The surface we are looking at belongs to a methyltransferase from Gammaproteobacteria. It is a patch of helices and loops where positively charged side chains lie among nonpolar and aromatic ones, and a 93-residue minibinder covers it mainly with its second and third helices.

The target's sequence: MHTCPLCQNQHTDHYYEDKHREYLQCERCQLVFVNPSQRLDAETEKAHYDLHENSPEDMGYRRFLSRMAEPMAARICPHSKGIDFGCGPGPTLSLMLEQVGHDMALYDLYYHPDTSVLEKQYDFMTATEVIEHLYHPDVVWKQWLNLVKPGGWIGVMTKLVMSKEAFQTWHYKNDLTHVAFFSRETFQFLAERDNLELEFIGNDVILLRKPQ

The starting binder's sequence: METLEEILAEFDGKNLDADQLLELIDALFDFVQNNDDDDDDDDDDDDDDDYIIEVAKFIYFLEMEFDKLIKNNSDATFTLEELIELFEEYLKQ

Predicted structure:
């Protein structure tokens, strides 16, 4: 039996299997995750990421990221300091937030790997299209909690699991770098466990606020 | 809460660009999440589960179409009727 990589619960059930991978679900936090024996190695994973070309001049990409930028900017104080975690090869969200007056640090395991930015605390953070890639989401989630000051905001952008039956036709699971699939129930678990305020914005933006 | 029919009526007769497609996705997503069966002790109709499942599958299909529009920087538009027809075709694959 496989242990949940988010909450460490040992009761996980078979959820789905396709020709490439088996998917398991945690009974406690409802995280759906890929069987750990089917993980990509680091070189293969980076090669998949290198196929993506993100540019701050891409208007479609900016439109997509505005779904995070707008609600975050509405909640944080003017001239806040933030970090974009997992910013990718063409950081764009940070430029959008800087254009409205915020100060942004960048981190990405592959493209911006300077860990000195992780030794500070920020008024807020964003992680767009990151959490679904995490083989150890418990470790990274704890890291995010430590990056953000009391009263600060964590913004996550990821597509959400709605049901086991709908999962079967969901294109999002077909990307082999997607290994952890969150639901509203999973974020509700995290918010309750970690004493965070929680807001859902549309179908794929999750805002959490640390207590003062 | 809006019913499914009320949500779909807001989009009927329009040519939906990427922004309006996203509005449809968000409205349907809230519909599915708010129809979590708190009152599922009613035993008169099994079709309720299939209905919500079909809407969830439609949301996932629309997410895929939105992602295509964004990736291609496309100004294409769709009517709701066209999206439903494309969805039905997708399910046959």
């Amino acid at each position: 039996m496989h242990t949940c990589p988010l909450c460490q619960n040992q009761h996980t059930d078979h959820y789905y299997e396709d020709k490439h991978r088996e998917y398991l679900q945690c009974e406690r936090c409802q995280l759906v995750f890929v069987n750990p024996s089917q993980r990509l190695d680091a070189e293969t994973e980076k090669a998949h990421y290198d196929l993506h070309e993100n540019s701050p001049e891409d208007m479609g990409y900016r439109r997509f990221l505005s779904r995070m930028a707008e609600p975050m900017a509405a909640r944080i104080c003017p001239h806040s300091k933030g970090i974009d975690f997992g910013c990718g090869p063409g950081p764009t969200l940070s430029l959008m937030l800087e254009q409205v007056g915020h100060d942004m640090a960048l981190y990405d395991l592959y493209y911006h790997p300077d860990t000195s930015v992780l030794e500070k605390q920020y008024d807020f953070m964003t992680a767009t299209e990151v959490i679904e890639h995490l083989y150890h989401p418990d470790v990274v989630w704890k890291q995010w909690l430590n990056l953000v000051k009391p009263g600060g905001w964590i913004g996550v952008m990821t597509k959400l699991v709605m049901s086991k039956e709908a999962f079967q036709t969901w294109h999002y699971k077909n990307d082999l770098t997607h290994v952890a699939f969150f639901s509203r129930e999973t974020f509700q678990f995290l918010a309750e466990r970690d004493n965070l305020e929680l807001e859902f914005i549309g179908n794929d933006v999750i805002l959490l606020r640390k207590p003062q | 809460m809006e019913t499914l029919e009320e949500i779909l009526a807001e989009f009927d007769g329009k040519n939906l660009d990427a922004d309006q497609l996203l509005e449809l996705i968000d409205a349907l997503f809230d519909f599915v999440q708010n129809n979590d069966d708190d009152d599922d002790d009613d035993d008169d109709d099994d079709d309720d589960d299939d209905y919500i499942i079909e809407v969830a599958k439609f949301i996932y299909f629309l997410e895929m179409e939105f992602d295509k529009l964004i990736k291609n920087n496309s100004d294409a538009t769709f009517t709701l009727e066209e999206l439903i027809e494309l969805f039905e075709e997708y399910l046959k694959q």

The binder's second helix runs past the target's Arg63, Arg67, Asn203 and Arg184. Its third helix crosses the target's Glu165, Trp170, His171 and Lys159, and both reach the target's Met162. Every structure and binding effect here is computed, and none is measured. We compare each mutant with the working design, the best so far, beginning with the starting binder.

## Mutant 1: positions 53, 60, 64 and 90

We put histidine in place of Ile53, isoleucine in place of Tyr60, tyrosine in place of Met64 and asparagine in place of Tyr90. What these produce is much weaker predicted binding.

Originally, the binder's Tyr60 hydrogen-bonds to the target's backbone at Leu160 and Met162, which an isoleucine side chain cannot do. The binder's Ile53, Met64 and Tyr90 meet the target's Glu165, His171 and Thr169, respectively. The mutant has no reliable placement on the target, so we cannot single out a cause.

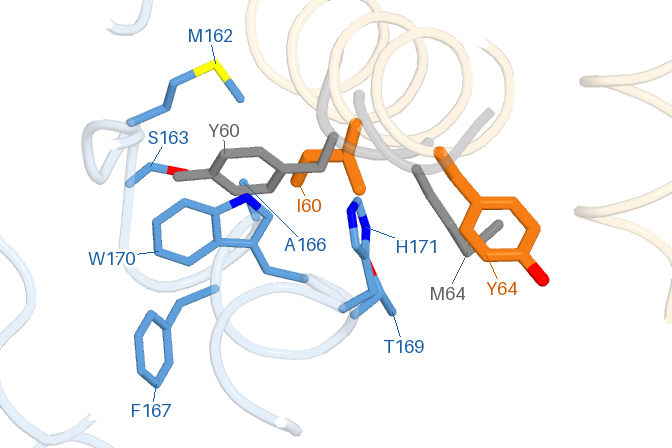
Isoleucine in place of Tyr60 and tyrosine in place of Met64, with old side chains in gray, new ones in orange, and target residues including Met162, Trp170 and His171 in blue. Each close-up shows one of several predicted models, with close polar atoms joined by dashes; the text counts only contacts that most of the models share.

## Mutant 2: position 56

With valine in place of Ala56, the binder loses a great deal of predicted affinity.

This third-helix alanine rests against the target's Met162, and valine reaches Ala166 as well. But over on the second helix, the binder's Ile25 and Asp26 lose their hold on the target's Gly202 and Asn203. Perhaps the branched side chain takes too much room and shifts the binder.

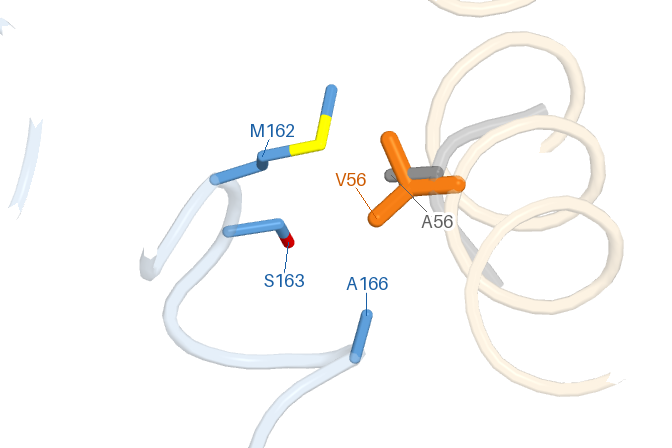
Valine in place of Ala56, beside the target's Met162, Ser163 and Ala166.

## Mutant 3: positions 30, 53, 67 and 91

Carrying asparagine in place of Asp30, alanine in place of Ile53, glutamate in place of Asp67 and phenylalanine in place of Leu91, the modelled complex appears less stable than the working design's.

Neutral Asn30 gives up the salt bridge to the target's Arg184. Glu67 keeps a hydrogen bond to the target's His171 but loses the bridge to Lys159. Ala53 still touches the target's Glu165, and Phe91 settles against its Thr169. Lost charge pairing is a plausible cause, though no replacement is tested alone.

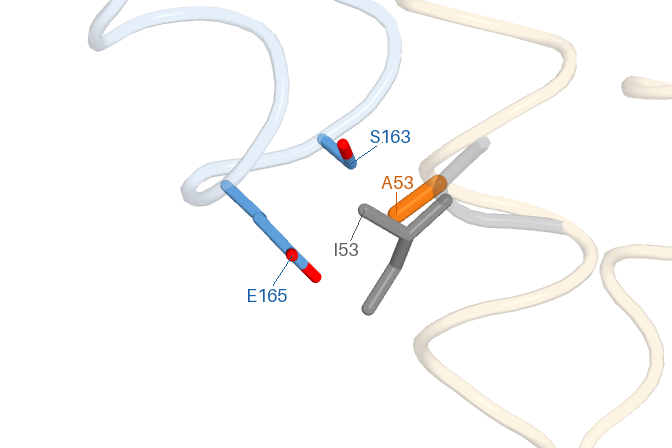
Alanine in place of Ile53, near the target's Ser163 and Glu165.

## Mutant 4: position 26

Next comes methionine in place of Asp26. The predicted binding outlook is strongly negative.

From the second helix, aspartate pairs with the target's Arg67 and hydrogen-bonds to the backbone of its Asn203. Methionine does neither, lying instead against the target's Ile201 and Gly202, while the binder's Phe29 slips off the target's Leu160 and Arg184. This spot seems to need a short polar side chain.

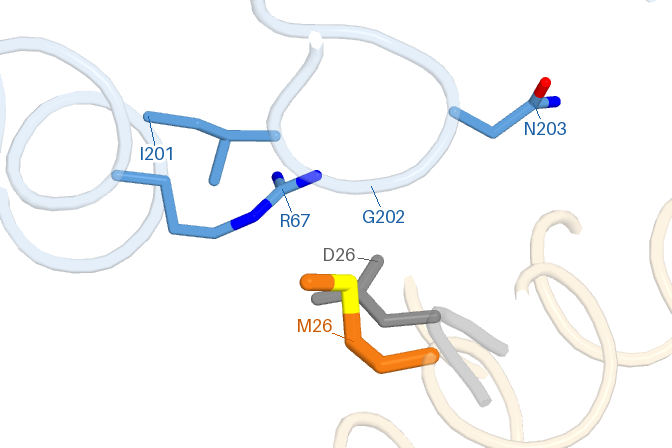
Methionine in place of Asp26, with the target's Arg67, Ile201, Gly202 and Asn203.

## Mutant 5: positions 22, 30, 33 and 60

Introduced together, asparagine in place of Leu22, glutamate in place of Asp30, methionine in place of Gln33 and glutamine in place of Tyr60 are a predicted improvement for binding.

Asn22 stays against the target's Arg67, and Glu30 preserves the salt bridge to its Arg184. Met33 also touches that arginine and adds nonpolar contact with the target's Met162. Gln60 trades tyrosine's backbone bonds for hydrogen bonds to the target's Thr169 and the backbone of Ala166, staying against Trp170. We cannot apportion the credit, and all four go into the working design.

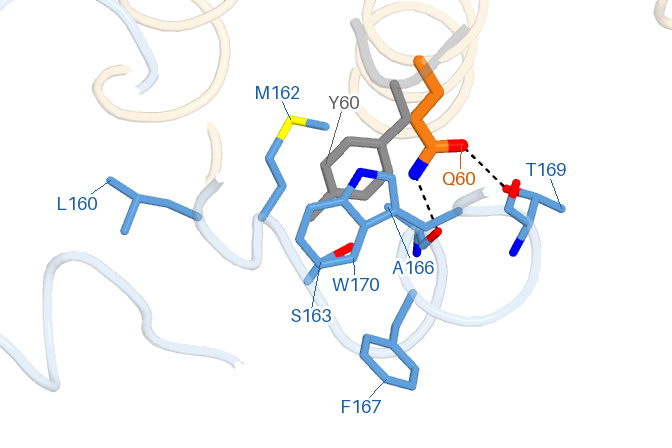
Glutamine in place of Tyr60, among target residues including Met162, Ala166, Thr169 and Trp170.

## Mutant 6: position 66

What tyrosine in place of Phe66 produces is tighter predicted binding.

The ring on the third helix already lies against the target's Arg67. Tyrosine keeps that contact and adds a hydrogen bond to the arginine, so its hydroxyl is the likely source of the gain. The binder's Asn22 also picks up a hydrogen bond to the target's Asn203. Tyr66 joins the working design.

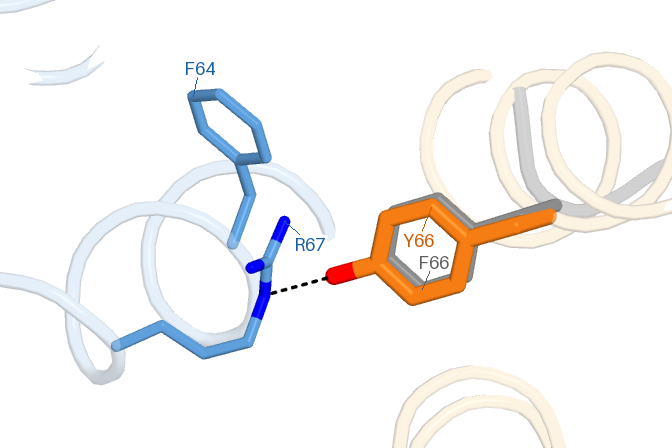
Tyrosine in place of Phe66, beside the target's Phe64 and Arg67.

## Mutant 7: position 57

The variant with glutamate in place of Lys57 keeps about the same predicted affinity.

In the working design, this third-helix lysine only grazes the target's Thr169, and glutamate does likewise. Reversing the charge seems to matter little so near the edge. We keep the lysine.

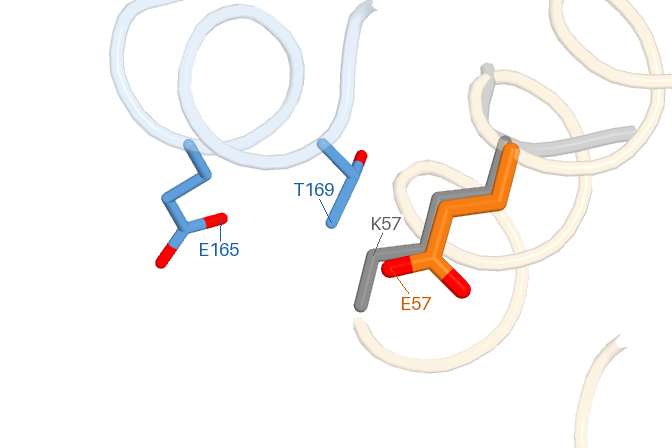
Glutamate in place of Lys57, with the target's Glu165 and Thr169.

## Mutant 8: position 22

Carrying aspartate in place of Asn22, the modelled complex appears less stable than the working design's.

Asparagine hydrogen-bonds to the target's Arg67 and Asn203. Aspartate makes a salt bridge with the arginine but drops the link to Asn203, and the binder's Asp26 also loses a hydrogen bond to that residue. An amide can both donate and accept hydrogen bonds, which may suit this junction better than another negative charge.

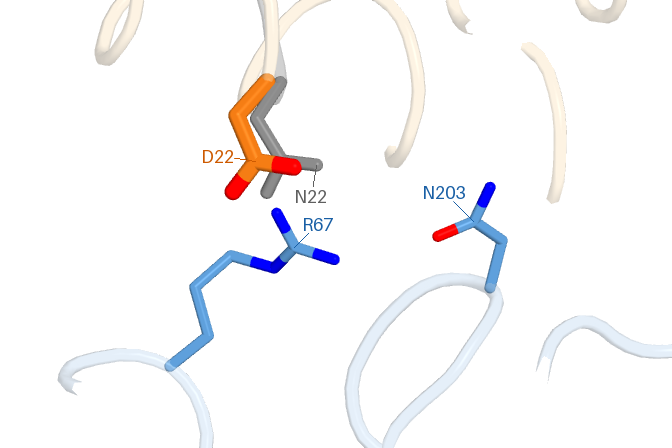
Aspartate in place of Asn22, with the target's Arg67 and Asn203.

## Mutant 9: positions 29, 30, 53 and 90

Now we have isoleucine in place of Phe29, asparagine in place of Glu30, valine in place of Ile53 and isoleucine in place of Tyr90. The predicted outlook is strongly negative.

The binder's Phe29 normally spans the target's Leu160, Met162, Arg184 and Asn203, and Glu30 pairs with that arginine. Ile53 touches the target's Glu165, while Tyr90 has no lasting contact. Losing both ring and charge may undermine the second helix's grip, but no dependable bound structure emerges to show it.

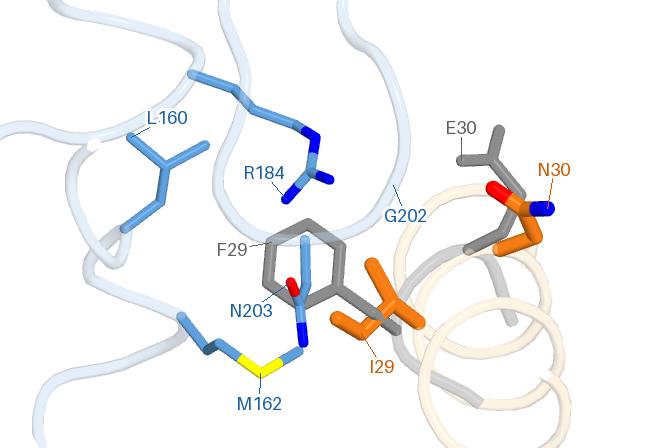
Isoleucine in place of Phe29 and asparagine in place of Glu30, near the target's Leu160, Met162, Arg184 and Asn203.

## Mutant 10: positions 22, 29, 60 and 66

Introduced together, serine in place of Asn22, isoleucine in place of Phe29, aspartate in place of Gln60 and arginine in place of Tyr66 are a large predicted setback.

The new arginine would put a positive charge beside the target's Arg67. Serine and aspartate may be too short for the hydrogen bonds their predecessors make, and the Phe29 ring is gone again. These remain guesses, since the mutant's position on the target is uncertain.

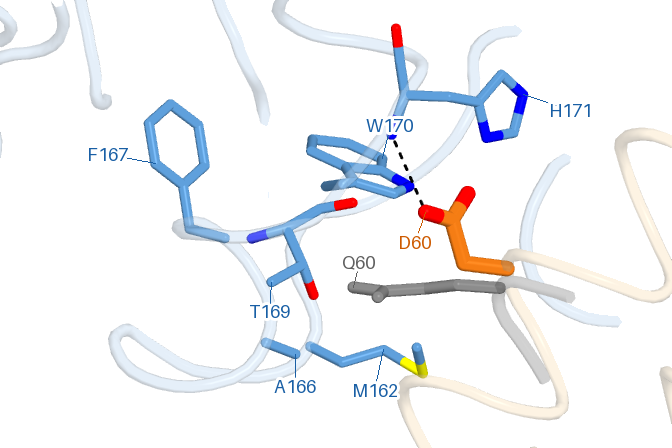
Aspartate in place of Gln60, among target residues including Ala166, Thr169 and Trp170.

## Mutant 11: position 71

What arginine in place of Lys71 produces is essentially unaltered predicted binding.

Both side chains are positive, and neither holds a persistent contact from this spot on the third helix. The binder's Val32 gains contact with the target's Met162, to no evident benefit. Lys71 stays.

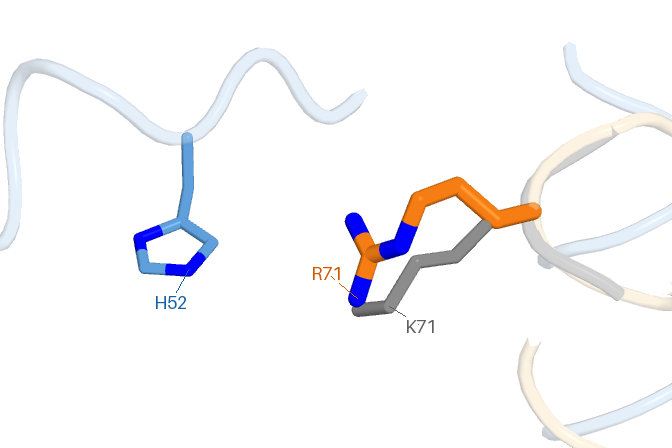
Arginine in place of Lys71, with the target's His52.

## Mutant 12: position 44

The variant with glutamate in place of Asp44 roughly keeps its predicted affinity.

This residue sits in the binder's long acidic loop, where neither side chain engages the target consistently. The working design is unchanged.

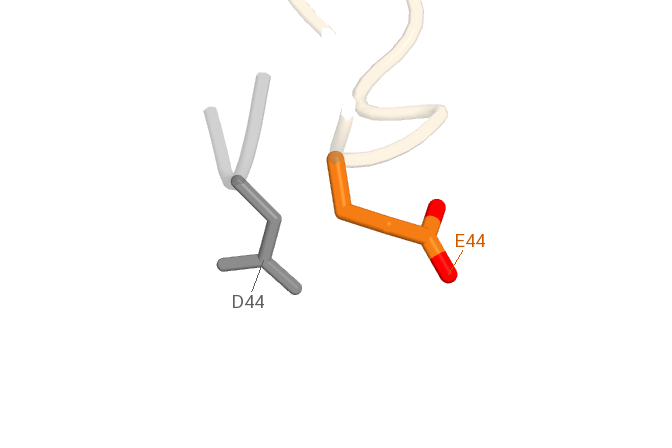
Glutamate in place of Asp44, with the old binder laid onto the new pose and no target residue close enough to draw.

## Mutant 13: positions 29, 30, 53 and 63

Carrying leucine in place of Phe29, aspartate in place of Glu30, leucine in place of Ile53 and phenylalanine in place of Glu63, the modelled complex appears far less stable than the working design's.

There is no trustworthy arrangement to inspect. Aspartate at 30 pairs with the target's Arg184 in the starting binder, and the change at 53 is conservative. Suspicion therefore falls on the lost ring at 29, and on a bulky ring displacing Glu63, which lies against the target's Lys159 and hydrogen-bonds to its Trp170.

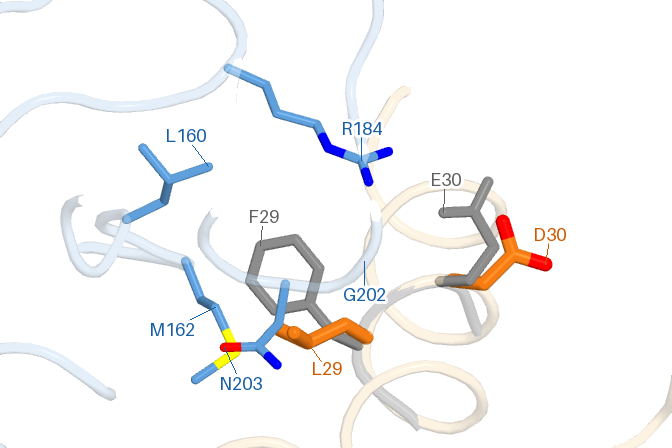
Leucine in place of Phe29 and aspartate in place of Glu30, laid onto the earlier design's pose near the target's Leu160, Met162 and Arg184.

## Mutant 14: positions 25, 26, 32 and 67

Take valine in place of Ile25, glycine in place of Asp26, alanine in place of Val32 and proline in place of Asp67. The predicted outlook is strongly negative.

The binder's Ile25 and Asp26 both hold the target's Asn203, whereas Val32 and Asp67 only brush the target. Glycine removes the hydrogen-bonding side chain, and both glycine and proline tend to destabilize helices. With no credible docked structure, we cannot separate lost contacts from a damaged fold.

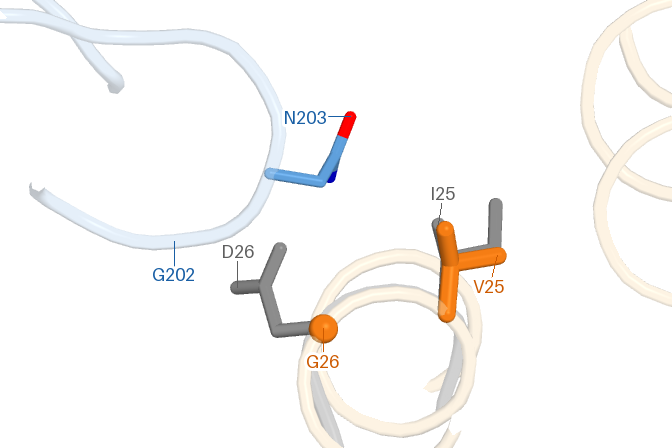
Glycine in place of Asp26 and valine in place of Ile25, laid onto the earlier design's pose beside the target's Gly202 and Asn203.

## Mutant 15: position 15

Introduced into this binder, glutamine in place of Asn15 is predicted to be about neutral for binding.

Neither amide makes regular contact with the target from this loop, so the extra length apparently has nothing to reach. Asn15 remains.

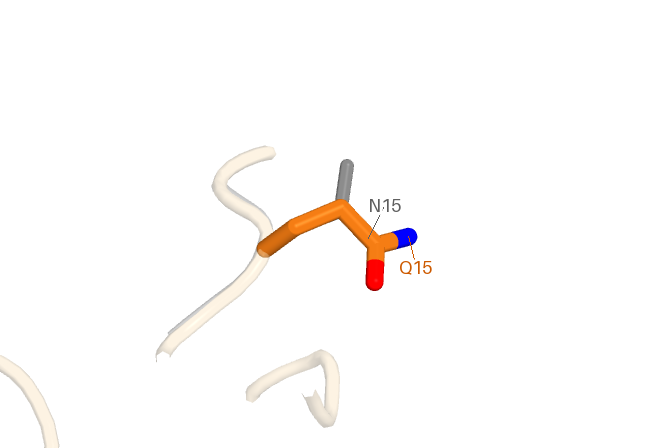
Glutamine in place of Asn15, with no target residue close enough to draw.

## Mutant 16: positions 59, 60, 63 and 73

We put leucine in place of Ile59, aspartate in place of Gln60, leucine in place of Glu63 and glutamine in place of Asn73. What they produce is much weaker predicted binding.

In the working design, Ile59 touches the target's Met162, Gln60 and Glu63 hydrogen-bond around its Thr169 and Trp170, and Asn73 bonds to the backbone of its Gly60. Changing reach or polarity all along this face may be too much, but the mutant cannot be placed with confidence.

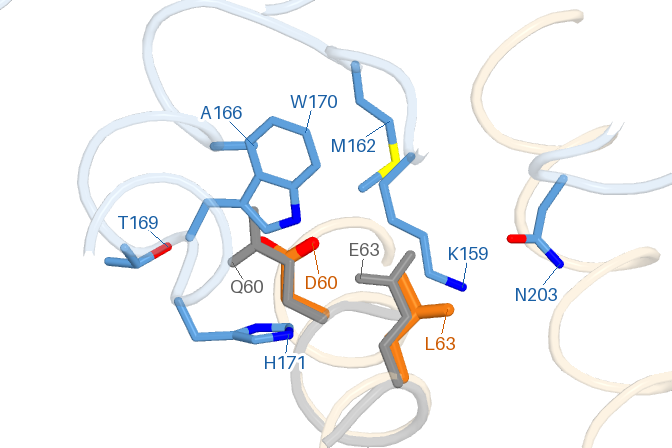
Aspartate in place of Gln60 and leucine in place of Glu63, laid onto the earlier design's pose near the target's Lys159, Thr169 and Trp170.

## Mutant 17: position 63

The variant with glutamine in place of Glu63 keeps about the same predicted affinity.

Glutamine still lies against the target's Lys159, but hydrogen-bonds to its Asn203 instead of Trp170. The binder's Asp67 regains a salt bridge with that lysine, while Gln60 loses its bond to the target's Thr169. These shifts seem to balance, suggesting that the charge at 63 is dispensable. We keep glutamate.

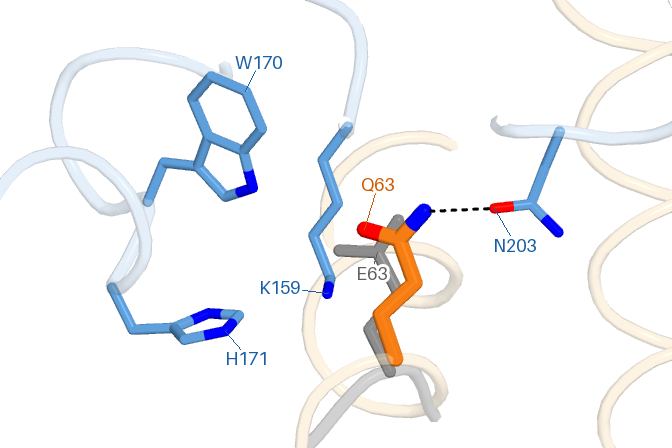
Glutamine in place of Glu63, with the target's Lys159, Trp170, His171 and Asn203.

## What this target wants

The best design overall is mutant 6, which carries Asn22, Glu30, Met33, Gln60 and Tyr66. It has a confidently modelled interface and is predicted to bind better than the starting binder.

Its sequence: METLEEILAEFDGKNLDADQLNELIDALFEFVMNNDDDDDDDDDDDDDDDYIIEVAKFIQFLEMEYDKLIKNNSDATFTLEELIELFEEYLKQ

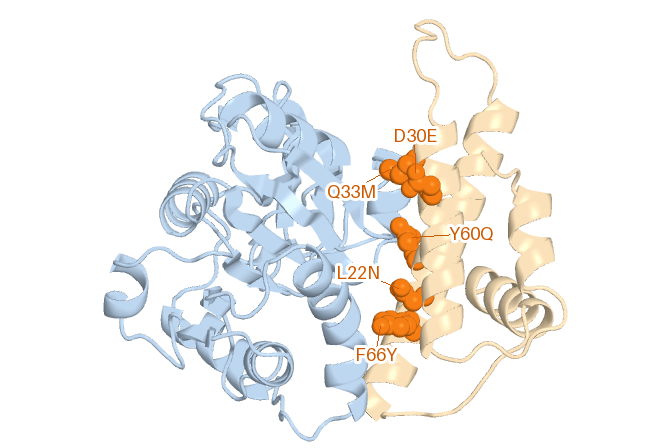
The whole final complex, with the target in pale blue, the binder in pale orange and side chains that differ from the start as orange spheres.

Around the target's Arg67 and Asn203, the predictions favor a hydrogen-bond network: a neutral amide at binder position 22, aspartate at 26 and tyrosine at 66. Near the target's Met162, they favor a small side chain at 56. Single replacements support each of these choices.

With less certainty, they favor phenylalanine at 29, methionine at 33 and isoleucine at 59 around the target's Met162, and an acid at 30 facing its Arg184. Beside the target's Trp170, they favor side chains long and polar enough to hydrogen-bond, such as glutamine at 60 and either glutamate or glutamine at 63. The replacements tried at 15, 44, 57 and 71 make little predicted difference.

The predictions argue against branched bulk at 56, a nonpolar side chain at 26 and an acid at 22, even one that forms a salt bridge. On this surface, a new contact seems to help only when the surrounding network survives.